User: A tyrosine stands out among the leucines and alanines on the helical face of this target, an ESAT-6-like protein from Nocardia.

Target sequence: MLYDEAAITQLYDSLHTNYTKLVQEAENMNSAATNLNAAWEGSGLDGFNTAKGKWDTEYQEALTLLNKMATAVDNALVRAFQTDKTIGDGFGA

Starting minibinder, 85 residues: SSALARAAARENVAILKKRLRELRKEYKVASGKERRKLRRRQRVSILLMQAIADVLQKRKNPKDRALGDEISDEAAEAVAELRAQ

Predicted structure:
């Protein structure tokens, strides 16, 4: 009936926590960039902004991958729950 | 980079592998209807590993694909261990 609830919950929490961490790191980086751009000019700022641009690209790729993994896990859980319910009805689980 | 996402995938797979080890220990001391339940729980954990692997194996980045292949191999090993029960 309620099989693997602890493991499934831990996996979902881990996926959510990692997604939240990545969003927070992006927000922190964006805040730092805003503050630096408001306070500074010159070649040091250009170097920072170039590095941030590369980081933003890597962030978007990582976020996209995490979203796809979370969706795939969610779809697999839905299918497993439907299968478990069907098997439970047929096998008394 | 997608290095961060790969690290997250490794973390999630580590959770699933730990759960599989726990379920195997429980299976050894269980009997009857409990063993059937414990085998089903192992299959769910393996399905979730396969879902993560499938996503990575379809990526353009060869490091993403390589990790997907690694996880897929680990899932296959877990299937073999389950069938040996």
């Amino acid at each position: 009936m309620l099989y693997d609830e602890a493991a499934i919950t831990q996996l979902y929490d881990s996926l959510h926590t990692n997604y939240t961490k990545l969003v927070q790191e992006a927000e922190n980086m964006n805040s730092a960039a805003t503050n630096l751009n408001a306070a500074w000019e010159g070649s040091g700022l250009d170097g920072f902004n170039t590095a941030k641009g590369k980081w933003d690209t890597e962030y978007q790729e990582a976020l996209t991958l995490l979203n796809k993994m979370a969706t795939a896990v969610d779809n697999a859980l839905v299918r497993a729950f439907q299968t478990d319910k069907t098997i439970g009805d047929g096998f008394g689980a | 980079s997608s290095a961060l996402a790969r690290a997250a995938a490794r973390e999630n797979v580590a959770i699933l592998k730990k759960r599989l080890r726990e379920l195997r220990k429980e299976y050894k001391v269980a009997s009857g209807k409990e063993r059937r339940k414990l085998r089903r729980r192992q299959r769910v954990s393996i399905l979730l590993m396969q879902a993560i692997a499938d996503v990575l194996q379809k990526r353009k980045n060869p490091k993403d694909r390589a990790l997907g292949d690694e996880i897929s191999d680990e899932a296959a090993e877990a299937v073999a261990e389950l069938r040996a029960q």

How are its variants judged?

Model: Every structure and outcome here is computed rather than measured. Each variant makes substitutions in the current lead binder and is compared with it.

User: What comes of N to Q at position 12 with D to R at position 73? In helix 1, N12 touches target L11 and L15 and hydrogen-bonds to S14. D73, in helix 3, has no lasting target contact.

Model: Predicted affinity increases, and both substitutions are carried forward. Q12 keeps those contacts and adds a hydrogen bond to the backbone of target L11. Its extra reach may explain the gain, though R73, still off the interface, could contribute.

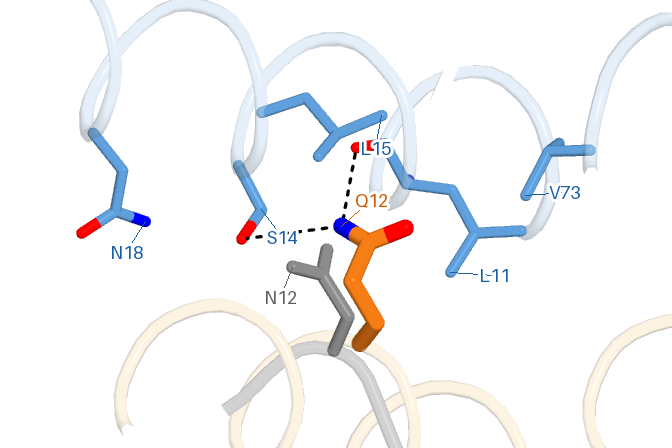
N to Q at position 12 beside target L11, S14 and L15, with the old side chain gray, the new one orange and target residues blue. Dashes in these pictures mark polar contacts in a single prediction; only those that persist from model to model count as bonds in the text.

User: And A to M at position 9 with Q to S at position 12? A9 rests against target M69, and Q12 bonds to target L11 and S14.

Model: This variant is far inferior by the score and cannot be placed reliably on the target. Methionine may crowd the interface, or serine may be too short for glutamine's bonds.

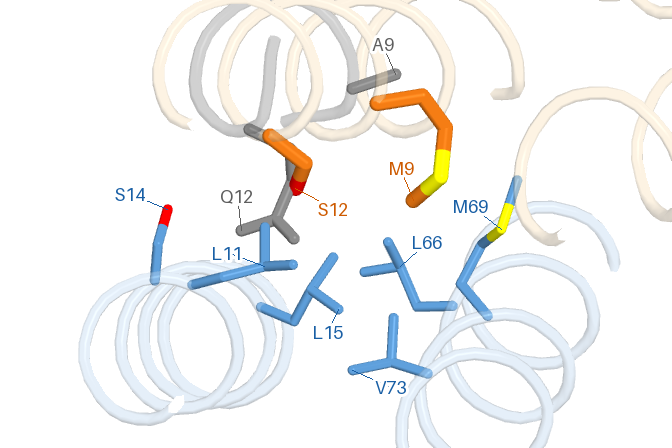
A to M at position 9 and Q to S at position 12, near target L11, S14 and M69.

User: What about A to R at position 7 with A to G at position 8? A7 has no steady partner, while A8 touches target N18.

Model: Predicted affinity increases greatly, making this the current lead. R7 forms a salt bridge with target E25, despite the like charge of K21 nearby, and G8 only grazes target N18 and L22. The binder shifts: its L4 moves from target L22 to A26, its E11 pairs with target K21, and its Q12 bonds to the backbone of target L15. The new charge pairs and the room left by glycine may both help.

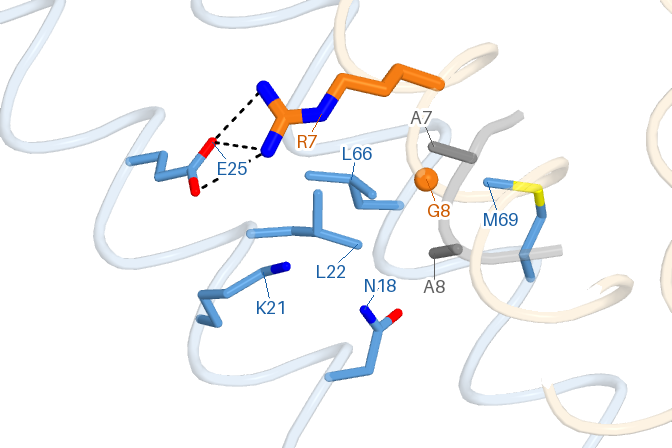
A to R at position 7 and A to G at position 8, near target N18, K21, L22 and E25.

User: How does R to K at position 7 fare with A to V at position 76? R7 pairs with target E25, and the binder's A76, in helix 3, lacks a partner.

Model: Predicted affinity decreases. K7 still bridges to target E25 and V76 makes no steady contact, so the contacts do not explain the loss.

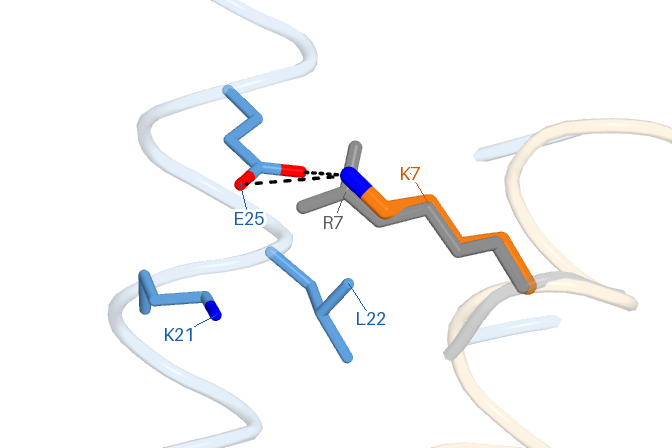
R to K at position 7, near target K21, L22 and E25.

User: What does L to F at position 48 do? This helix 2 leucine meets target V73, A76 and L77.

Model: The variant is superior by the score and becomes the current lead. F48 retains those partners and also reaches target L11, Y12 and L15, so the larger ring appears to fill a nonpolar groove between two target helices. The binder's Q12 also gains contact with target N18, and its V44 with target A80.

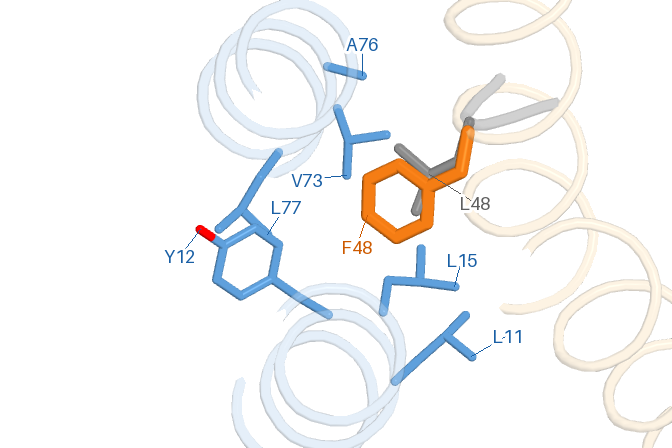
L to F at position 48, among target L11, Y12, L15, V73, A76 and L77.

User: Suppose G to W at position 8 comes with K to W at position 37? G8 brushes target N18 and L22, and K37, in helix 2, lies against target D4.

Model: Predicted affinity decreases sharply, and no dependable binding arrangement emerges. Tryptophan probably lacks room at position 8, though losing a positive charge near target D4 could also matter.

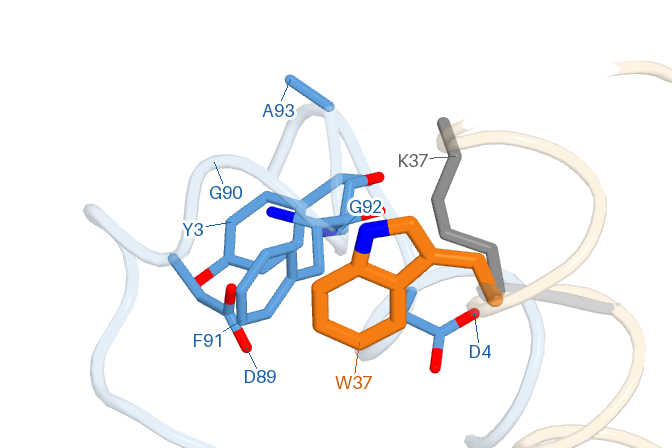
K to W at position 37, laid onto the earlier design's pose, near target Y3 and D4.

User: And K to Y at position 33 with L to F at position 47? Both are in helix 2, where K33 has no steady partner and L47 touches target A76.

Model: By the score it is far inferior. Its placement is uncertain, so a poor fit of the rigid ring against target A76 is only a guess.

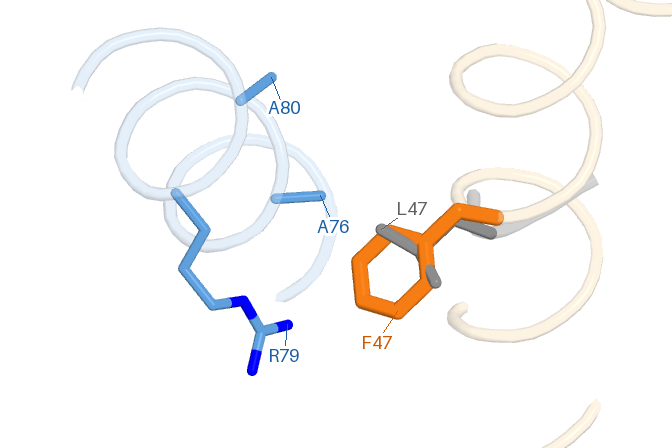
L to F at position 47, near target A76, R79 and A80.

User: What follows from K to V at position 33 with V to W at position 55? K33 is off the interface, while V55, in helix 2, meets target K68 and M69.

Model: A large decrease in predicted affinity follows, with no trustworthy pose. Tryptophan may overfill the space that valine occupies.

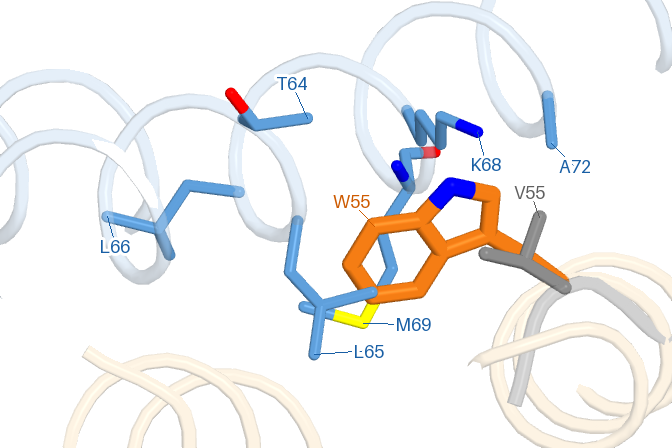
V to W at position 55, laid onto the earlier design's pose, near target K68 and M69.

User: What about R to D at position 7, the partner of target E25?

Model: Predicted affinity decreases steeply. D7 holds no steady target contact. A short, acidic side chain cannot replace the salt bridge and may be repelled by target E25, which suggests that positive charge matters here.

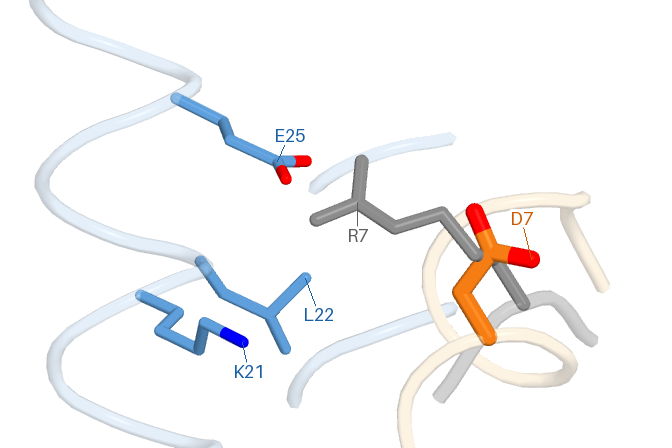
R to D at position 7, near target K21 and E25.

User: How about L to S at position 16 with F to Y at position 48? L16, in helix 1, touches target L11 and L15, and F48 spans the groove.

Model: The pair is far inferior by the score, leaving the binder's position unresolved. Each substitution brings a hydroxyl to a largely nonpolar patch, where burial is probably costly.

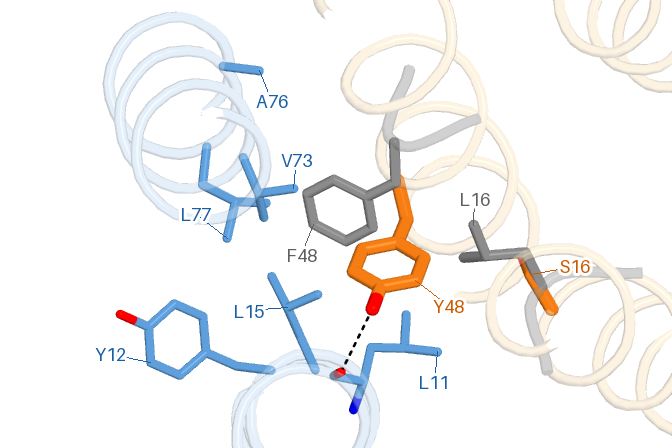
L to S at position 16 and F to Y at position 48, near target L11, Y12 and L15.

User: And L to V at position 4 with L to Y at position 56? L4 touches target A26, and L56, in helix 2, meets target L65 and M69.

Model: Predicted affinity decreases greatly, and the new contacts cannot be read reliably. Valine has less reach and suits helices less, while tyrosine may be too bulky.

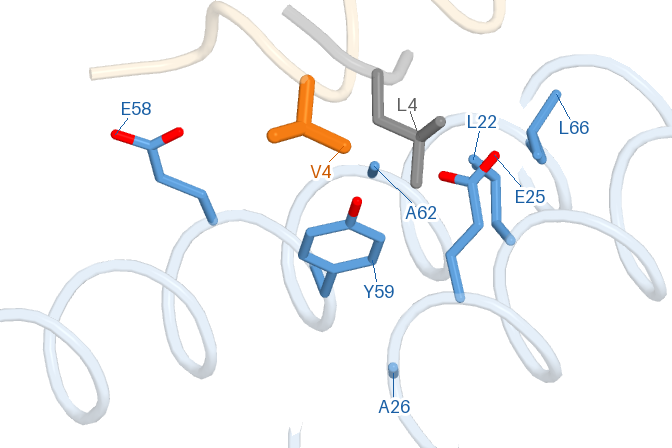
L to V at position 4, near target L22, E25 and A26.

User: What happens with L to G at position 47 and F to L at position 48? L47 covers target A76, beside F48 in the groove.

Model: That variant is far inferior by the score. The binder shifts, G47 has no steady contact, and L48 reaches only target V73, A76 and L77. Leucine versus phenylalanine alone makes a smaller difference, so glycine probably adds to the loss by removing packing or loosening the helix.

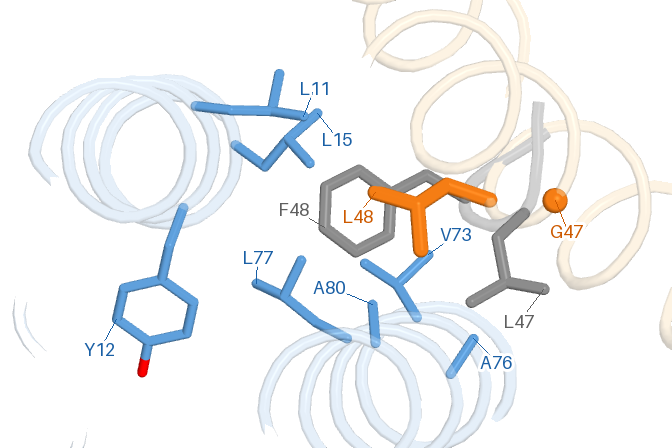
L to G at position 47 and F to L at position 48, near target Y12, V73, A76 and L77.

User: What of F to M at position 48, where the ring touches both target helices?

Model: Predicted affinity decreases. M48 keeps target L11, V73 and L77 but loses Y12, L15 and A76. A flexible nonpolar chain seems to fill the groove less completely than the ring.

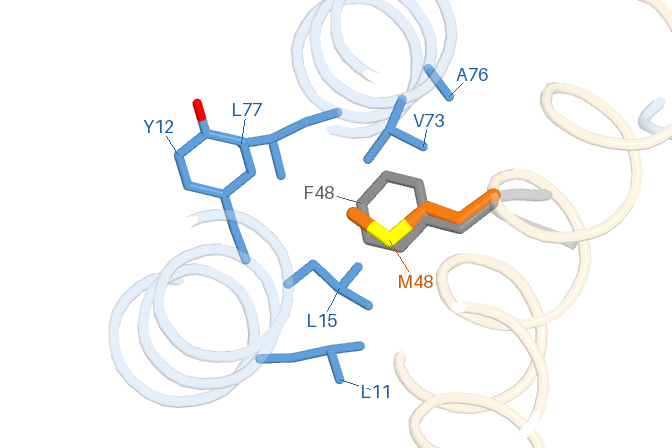
F to M at position 48, among target L11, Y12, L15, V73 and L77.

User: And K to R at position 33 with R to Q at position 59? K33 has no partner, while R59, in a loop, touches target L65 close to the positive K68.

Model: Predicted affinity is about unchanged, and the current lead stays. R33 remains off the interface, and Q59 still touches target L65. Removing the like-charge pairing brings no evident benefit.

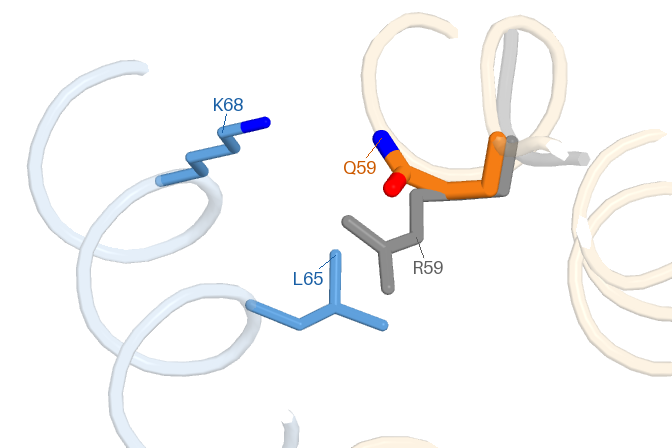
R to Q at position 59, near target L65 and K68.

User: How does A to I at position 9 fare with L to I at position 56? Both old residues touch target M69, and L56 also meets target L65.

Model: It is far inferior by the score, without a credible docked structure. Isoleucine branches next to the backbone, which may fit poorly around target M69.

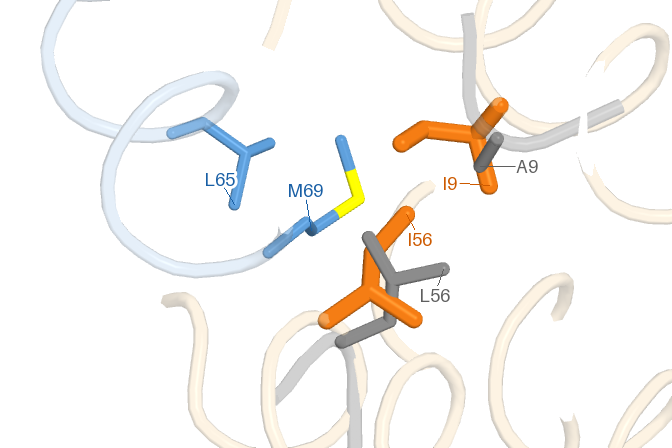
A to I at position 9 and L to I at position 56, laid onto the earlier design's pose, near target L65 and M69.

User: What does Q to T at position 12 do? Q12 bonds to the backbone of target L15 and lies against L15 and N18.

Model: Predicted affinity decreases sharply, and the pose becomes uncertain. Threonine, like serine and asparagine, is probably too short to make that backbone bond.

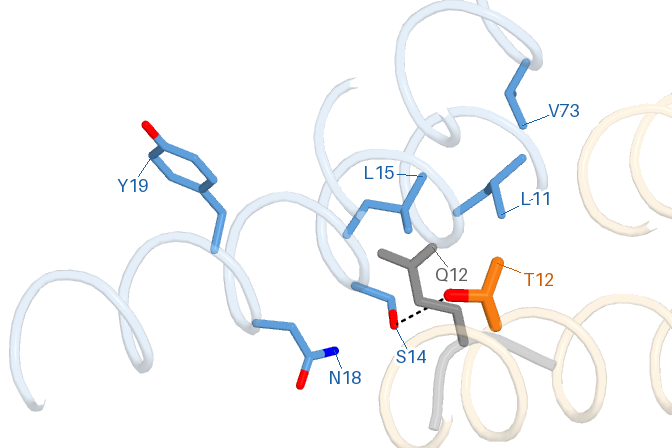
Q to T at position 12, near target S14, L15 and N18.

User: What about K to M at position 37, which touches target D4, with F to R at position 48, in the groove?

Model: By the score, this is far inferior. M37 touches target Y3 instead. R48 retains target L15, V73 and L77 but loses L11, Y12 and A76. Burying a charge in the groove is the likelier cause, though the substitutions are not separated.

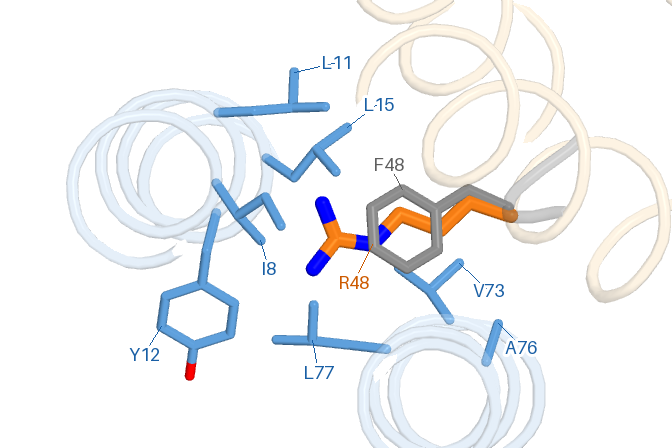
F to R at position 48, among target L11, Y12, L15, V73 and L77.

User: And L to M at position 4 with L to Y at position 47? These leucines touch target A26 and A76, respectively.

Model: Predicted affinity decreases greatly, with no reliable placement. An aromatic ring may again be unsuitable at position 47, but neither such variant tests it alone.

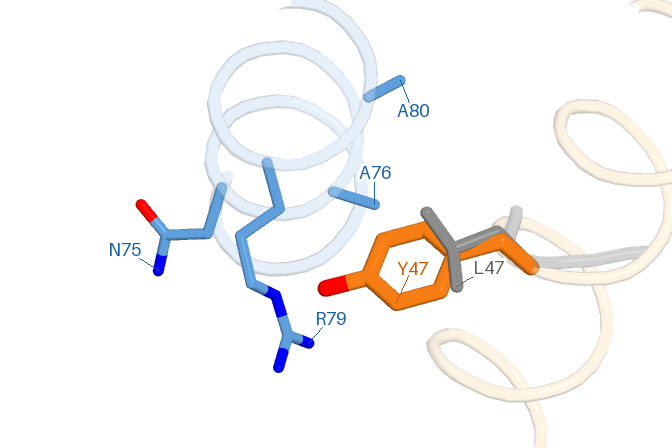
L to Y at position 47, laid onto the earlier design's pose, near target A76, R79 and A80.

User: Which design is best overall?

Model: It combines A to R at position 7, A to G at position 8, N to Q at position 12, L to F at position 48 and D to R at position 73. It is far superior to the start by the score, and its interface is predicted with confidence.

Final sequence: SSALARRGAREQVAILKKRLRELRKEYKVASGKERRKLRRRQRVSILFMQAIADVLQKRKNPKDRALGDEISREAAEAVAELRAQ

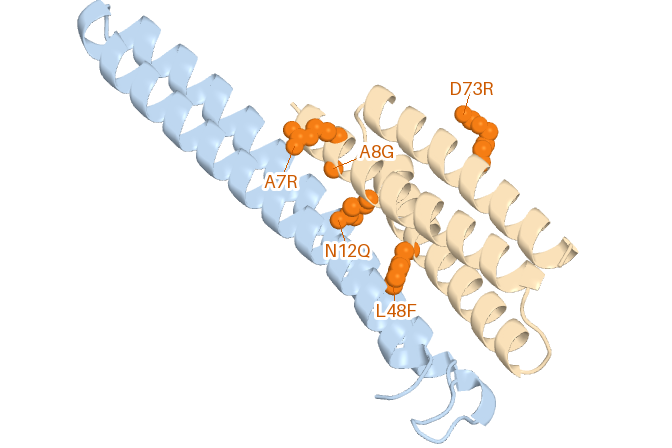
The whole final complex, with the target pale blue, the binder pale orange and side chains that differ from the start as orange spheres.

User: What does this target want from a binder?

Model: The predictions favor phenylalanine at position 48 to span the nonpolar groove, glutamine at 12 to reach the target's backbone, and arginine at 7 to pair with target E25. Around these, the binder's E11, R40 and R41 form salt bridges with target K21, D84 and D4, respectively.

Less certainly, because the evidence comes from paired substitutions, they favor small residues at 8 and 9, leucines at 4, 16, 47 and 56, and valine at 55. They disfavor an acid at 7 and a shorter side chain at 12 or 48, and probably also polar groups in the groove and bulky rings at 8, 47, 55 or 56.